Side-chain replacements in a minibinder against a DUF2190 family protein

The target is a DUF2190 family protein, modeled with this sequence: MAKNYAQDGKTIPLVNSGATDIQSGDPVVVGKLIAVAITDIPAGDTGDGFTEGVFLLPKVSADAVTAGAQVYLKDGKIQTDETDAVAAGIAWEDAPANTTVVEVKINV

The starting minibinder has this sequence: SRYEREIRELLREFPRFDRENRHRLPKSRRRALKKLVREQRKRFERIARENPGLSPRKIFRIEIGFIEAYFFQ

In silico complex, binder last:
Amino acid sequence: MAKNYAQDGKTIPLVNSGATDIQSGDPVVVGKLIAVAITDIPAGDTGDGFTEGVFLLPKVSADAVTAGAQVYLKDGKIQTDETDAVAAGIAWEDAPANTTVVEVKINV
Amino acid sequence: SRYEREIRELLREFPRFDRENRHRLPKSRRRALKKLVREQRKRFERIARENPGLSPRKIFRIEIGFIEAYFFQ
């Protein structure tokens, strides 16, 4: 193993500098990638987030998403529109309109 | 209903998962497992009740997989 190896990159520290609590399973923007909070992270605290994997994430209810589609994160929810949003990854399964969650393989 | 009965049955599986798997962790990590199991049970119930067209068992498997990825991967 190379002597400059630090870690596998499967988790990242999440500093909650906002005014509200982050809940376990929430998607969180970290620059150009997203992380999924592992545990609840109270305002002002630091926790950890997953950077890889498939997660069931909140979705804009009106959006219909097909498996394989590129999806984006804005205001704590997955959406199909990239405008003012961060690329979240690829939808792993269909999620029809009027459902509130979608499976996403994150950061791909 | 059958849907509501399935949710209630799966809710009981979360504390069972904790009980059956905590021995795989050092004692110092068992409180963290119990806390995460409790958090994922709450999340499971919310998602299942918000999405009656989705299979509760599928949602359950995903929420359990979340715990497994963190502690038992």

All structures and effects on binding described here are computed, and none has been tested by experiment.

Trial 1 makes E50M/I59R in the binder, whose Glu50 hydrogen-bonds to target Thr100 and whose Ile59 rests against target Leu56. The variant is predicted to bind far worse, so the starting design remains the incumbent. No reliable complex emerges, although a lost hydrogen bond and a charge beside a hydrophobic residue are both plausible causes.

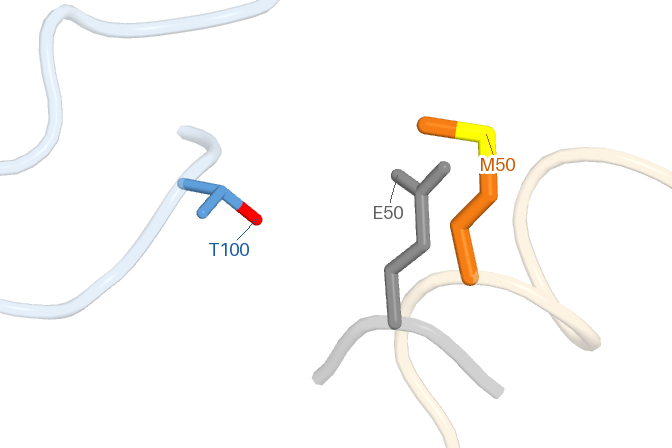
E50M near target Thr100, with the old side chain in gray, the new one in orange and the target in blue. Only one of the repeated predictions is pictured each time, with dashes for its possible hydrogen bonds; the text counts only contacts that most of the models share.

Trial 2, I62H/A69K, replaces an isoleucine contacting target Leu56 and Glu103 and an alanine contacting target Phe50. The pair is predicted to be strongly beneficial and is carried forward. Binder His62 keeps both contacts and adds a hydrogen bond to Glu103, while Lys69 reaches target Phe55 as well as Phe50. The imidazole probably suits a partly polar site, and lysine's methylene chain can cover aromatic surface.

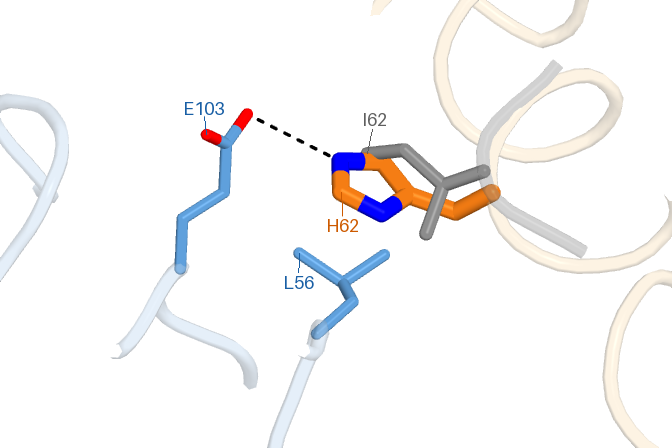
I62H beside target Leu56 and Glu103.

In trial 3, E50K/N51G/K69H replaces two hydrogen-bond partners of target Thr100 and the lysine lying on target Phe50 and Phe55. Predicted binding is worse. Binder Lys50 only grazes Thr100, Gly51 makes no lasting contact, and His69 retains Phe50 alone. New packing of binder Leu54 against target Leu56 and Val101 apparently fails to compensate.

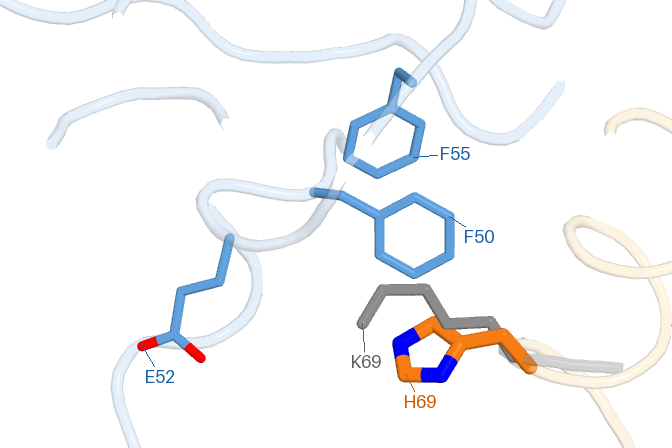
K69H with target Phe50, Glu52 and Phe55.

Trial 4 introduces H62A/K69A/Y70R, where the incumbent's His62 meets target Leu56 and Glu103, its Lys69 meets Phe50 and Phe55, and its Tyr70 meets Ile38 and Phe50. The set is predicted to be highly deleterious. Ala62 keeps only Leu56, Ala69 scarcely reaches Phe50, and Arg70 keeps only Ile38. Binder Lys58 also loses its salt bridge to Glu103, suggesting a general loosening along the third helix.

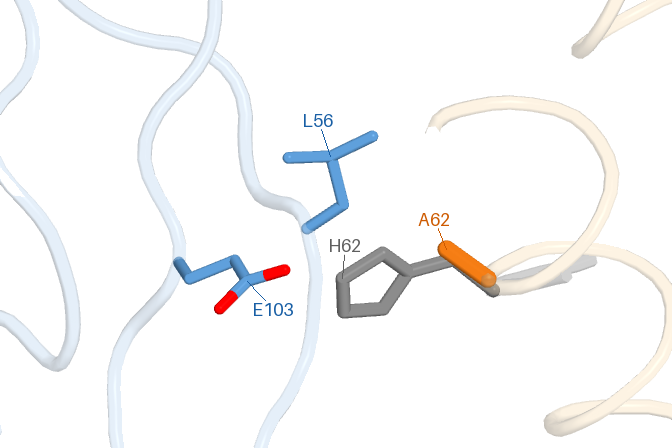
H62A next to target Leu56 and Glu103.

Trial 5, R46Y/I47V, alters the binder's second helix, where Arg46 brushes target Gln23 and Ile47 sits against target Leu56 and Val101. This design is predicted to bind much worse. Tyr46 finds no stable partner, Val47 touches only Val101, and binder Glu50 loses its bond to target Thr100. Valine may be too short here, though the tyrosine could also contribute.

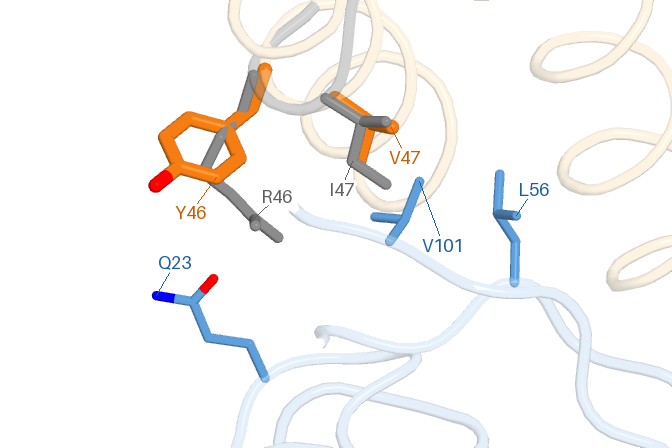
R46Y/I47V with target Gln23, Leu56 and Val101.

In trial 6, L36I/K58R changes a leucine lightly touching target Ser24, Ile38 and Thr39 and a lysine salt-bridged to target Glu93 and Glu103. The combination is predicted to be deleterious. Binder Ile36 settles against Thr39 and Arg58 keeps both bridges, so the contacts offer no clear explanation.

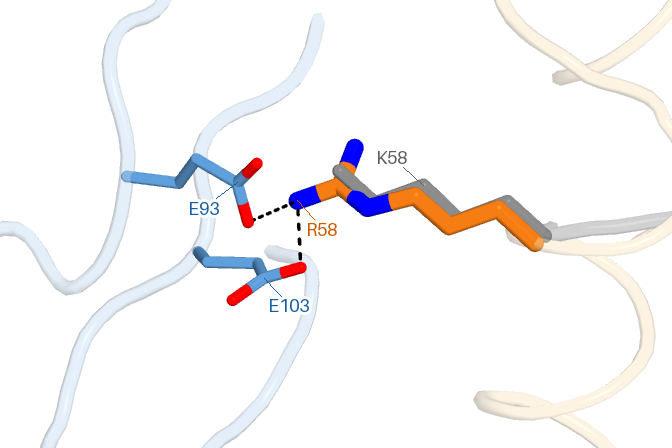
K58R near target Glu93 and Glu103.

Trial 7 makes E39I/L54I. Binder Glu39 lies against target Ser24, Thr39 and Asp40, bonding to the Asp40 backbone despite their like charges, while binder Leu54 skims target Val101. The variant is predicted to bind worse. Ile39 only brushes Ser24 and Asp40, and Ile54 remains marginal. Removing the repulsion may not repay the lost packing and hydrogen bond.

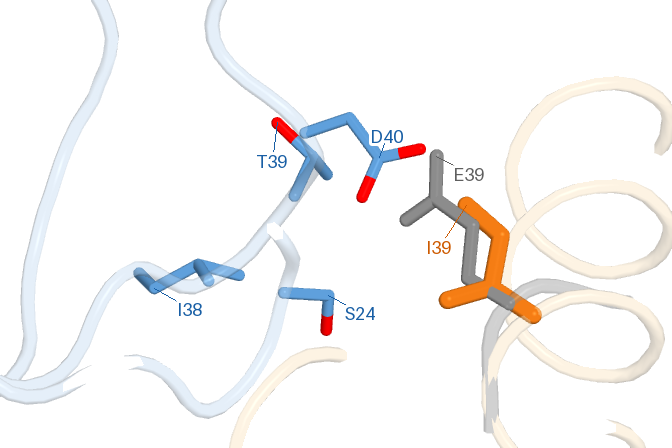
E39I with target Ser24, Ile38, Thr39 and Asp40.

Trial 8, H62A/K69A, shortens the histidine at target Leu56 and Glu103 and the lysine at target Phe50 and Phe55. Predicted binding is far worse. The alanines retain only Leu56 and Phe50, respectively, and binder Lys58 again loses Glu103. A large loss like that of trial 4 therefore does not require Y70R.

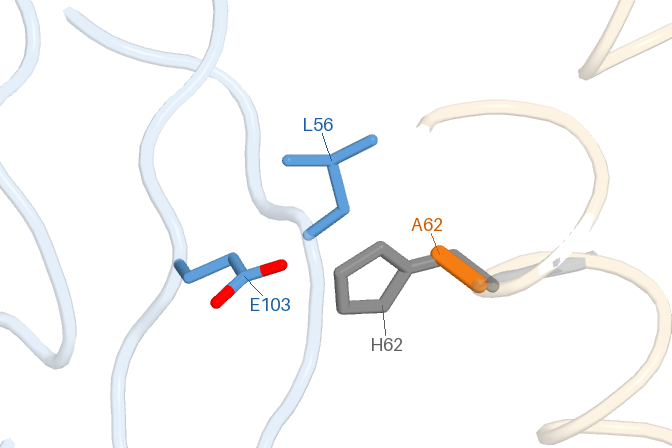
H62A beside target Leu56 and Glu103.

Trial 9, R2E/H62I/K69G, replaces the same two interface residues along with binder Arg2, which has no persistent target contact. The replacements are predicted to be strongly deleterious. The binder cannot be placed reliably, leaving the cause uncertain, but isoleucine cannot hydrogen-bond to target Glu103 and glycine offers the phenylalanines no side chain.

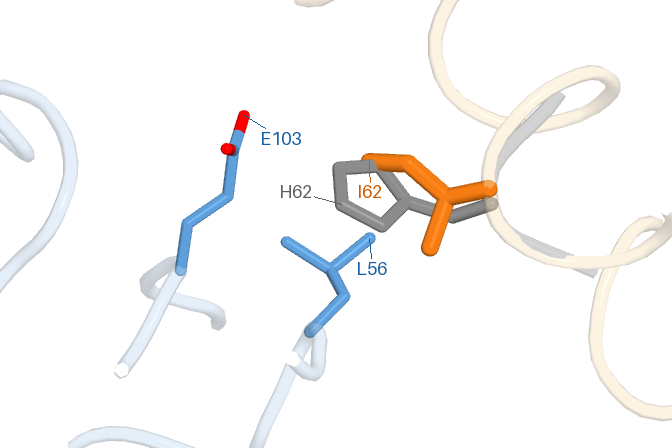
H62I near target Leu56 and Glu103.

In trial 10, I47Y/H62I changes two residues that share target Leu56, with binder Ile47 also touching Val101 and His62 bonding to Glu103. The design is predicted to bind far worse. Both new residues preserve the packing partners, but the bond to Glu103 disappears. Binder Glu39 loses its bond to the target Asp40 backbone, and binder Arg43 trades the Leu56 backbone for the target Ser24 backbone and a salt bridge with target Asp26. The original polar network seems to be the better arrangement.

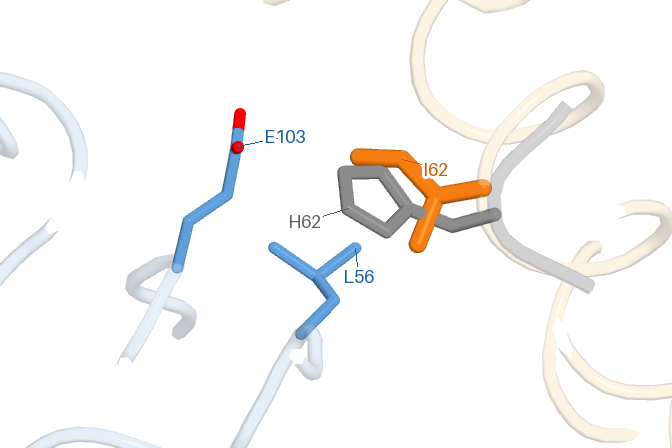
H62I with target Leu56 and Glu103.

Trial 11, E39Q/Y70H, replaces the glutamate beside target Ser24, Thr39 and Asp40 and the tyrosine on target Ile38 and Phe50. This variant is predicted to bind better and becomes the incumbent. Binder Gln39 contacts Ser24 and hydrogen-bonds to Asp40, while His70 keeps both of the tyrosine's partners. The amide plausibly relieves repulsion while remaining able to bond, unlike isoleucine, although His70 may share the credit.

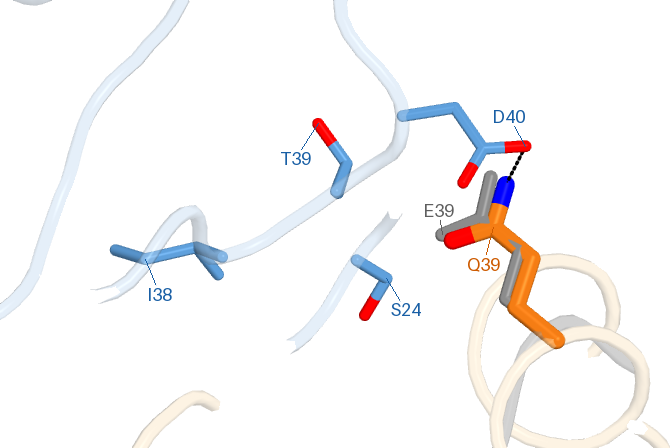
E39Q among target Ser24, Ile38, Thr39 and Asp40.

Trial 12 introduces L11A/I59V/K69R. In the binder, Leu11 has no regular target partner, Ile59 touches target Leu56, and Lys69 spans target Phe50 and Phe55. The predicted effect is highly deleterious. Ala11 stays out of contact and Val59 keeps Leu56, while Arg69 retains Phe50 but exchanges Phe55 for a bond to the target Glu52 backbone. Reduced aromatic coverage may be responsible, as may poorer packing within the binder.

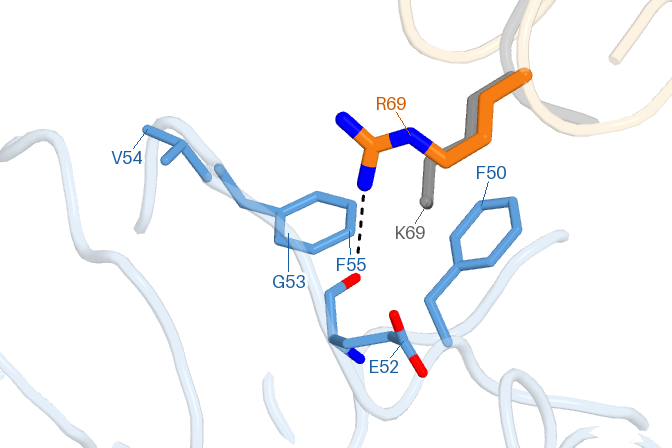
K69R with target Phe50, Glu52 and Phe55.

In trial 13, D18E/K58R changes a first-helix aspartate without lasting target contact and the lysine paired with target Glu93 and Glu103. The pair is predicted to be roughly neutral and is not retained. Binder Glu18 gains no partner, Arg58 keeps both bridges, and Lys69 adds a bond to the target Glu52 backbone. Either positive residue appears acceptable at position 58, which tentatively implicates L36I in trial 6.

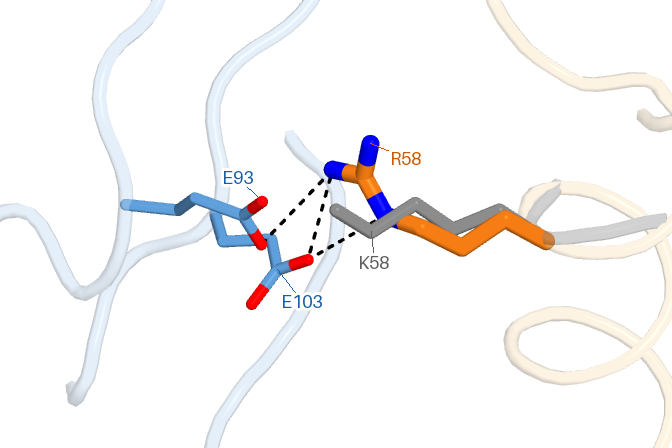
K58R beside target Glu93 and Glu103.

Trial 14, Q39E/K69A, restores two starting residues in place of the glutamine bonded to target Asp40 and the lysine on target Phe50 and Phe55. The result is predicted to bind much worse. Binder Glu39 puts a negative charge near Asp40 without the hydrogen bond, and Ala69 reaches only Phe50. Both changes could contribute.

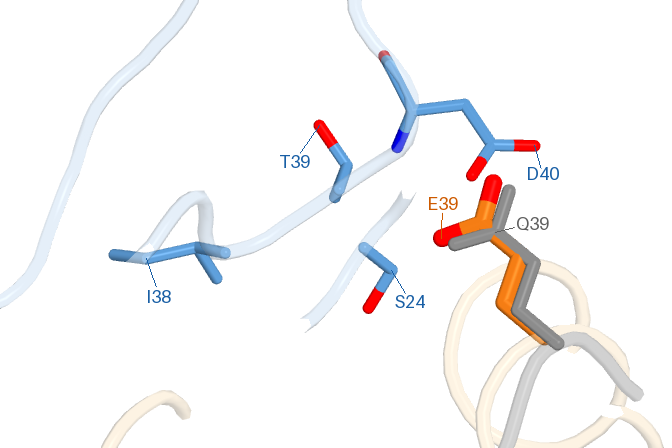
Q39E with target Ser24, Ile38, Thr39 and Asp40.

Trial 15 makes Q40N/K69Y, where binder Gln40 hydrogen-bonds to target Ser24 and Lys69 covers the same phenylalanines. These replacements are predicted to be severely deleterious. No dependable binding arrangement is found, so it is only conjecture that asparagine is too short or tyrosine too bulky.

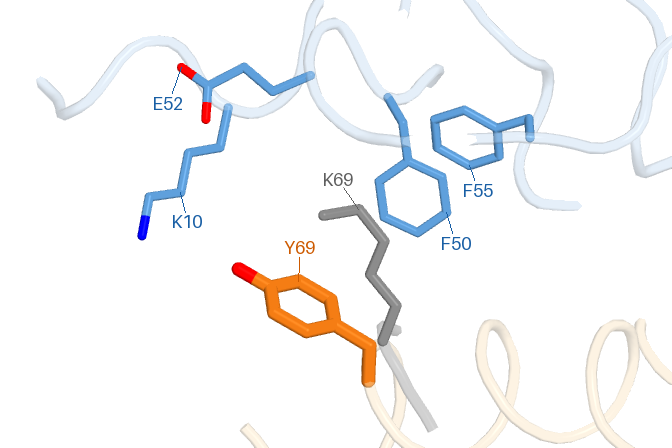
K69Y laid onto the incumbent's pose, with target Lys10, Phe50, Glu52 and Phe55.

Trial 16, Q40E/I47E/I59F, replaces the glutamine bonded to target Ser24 and both isoleucines at the patch formed by target Leu56 and Val101. Predicted binding is far worse. The modeled complex is too uncertain to assign contacts, but a carboxylate would probably suit this hydrophobic patch poorly, and phenylalanine might crowd it.

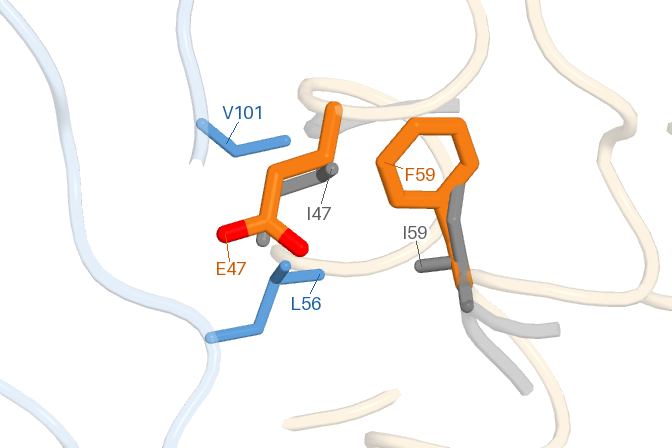
I47E/I59F near target Leu56 and Val101.

Trial 17 introduces D18E/K58R/E63G. Binder Lys58 bridges to target Glu93 and Glu103, whereas Asp18 and Glu63 have no consistent target contact. The set is predicted to be beneficial and is kept. Arg58 now pairs only with Glu93, and neither Glu18 nor Gly63 engages the target. Comparison with trial 13 points to E63G as the source of the gain in this background, for reasons the contacts do not reveal.

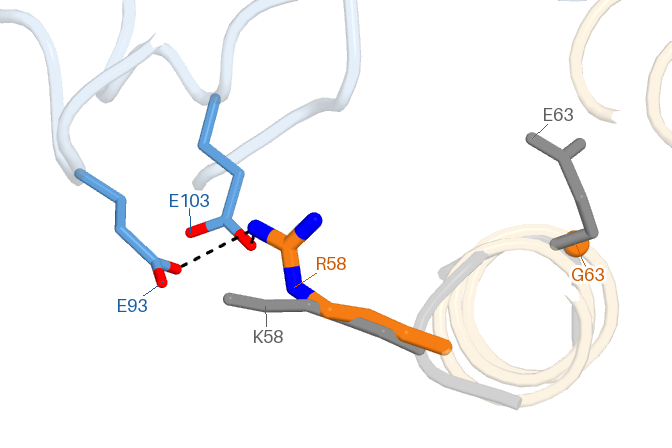
K58R/E63G with target Glu93 and Glu103.

The best design overall carries D18E/E39Q/K58R/I62H/E63G/A69K/Y70H and is predicted to bind far better than the start, with a confidently modeled interface. Its sequence is: SRYEREIRELLREFPRFERENRHRLPKSRRRALKKLVRQQRKRFERIARENPGLSPRRIFRHGIGFIEKHFFQ

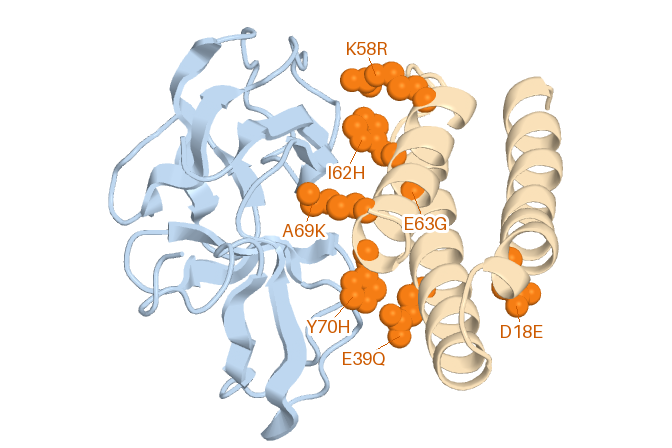
The final complex, with the target in pale blue, the binder in pale orange and side chains that differ from the start as orange spheres.

The predictions favor a binder that covers the target's hydrophobic strands and hydrogen-bonds to the polar groups around them. On the binder's third helix, Phe66, which is never varied, lies across target Gly25, Val36, Ile38, Phe50 and Phe55. Nearby, the preferred residues are a lysine at 69 that spans Phe50 and Phe55, a ring at 70 against Ile38 and Phe50, and a histidine at 62 that touches target Leu56 while bonding to Glu103. A positive side chain at 58 pairs with target Glu93, and isoleucines at 47 and 59 cover target Val101 and Leu56.

Along the binder's second helix and the following loop, the models favor neutral glutamines at 39 and 40 for target Asp40 and Ser24, and retain Arg43 for the backbone of target Gly25 and Leu56, Arg46 for target Gln23, and Glu50 and Asn51 for target Thr100. They disfavor a negative charge facing Asp40, charged or shortened side chains on the Leu56 and Val101 patch, and replacements that give up Phe55 or the hydrogen bonds to Glu103 and Thr100. Because every trial combines replacements, these preferences for individual positions remain inferences.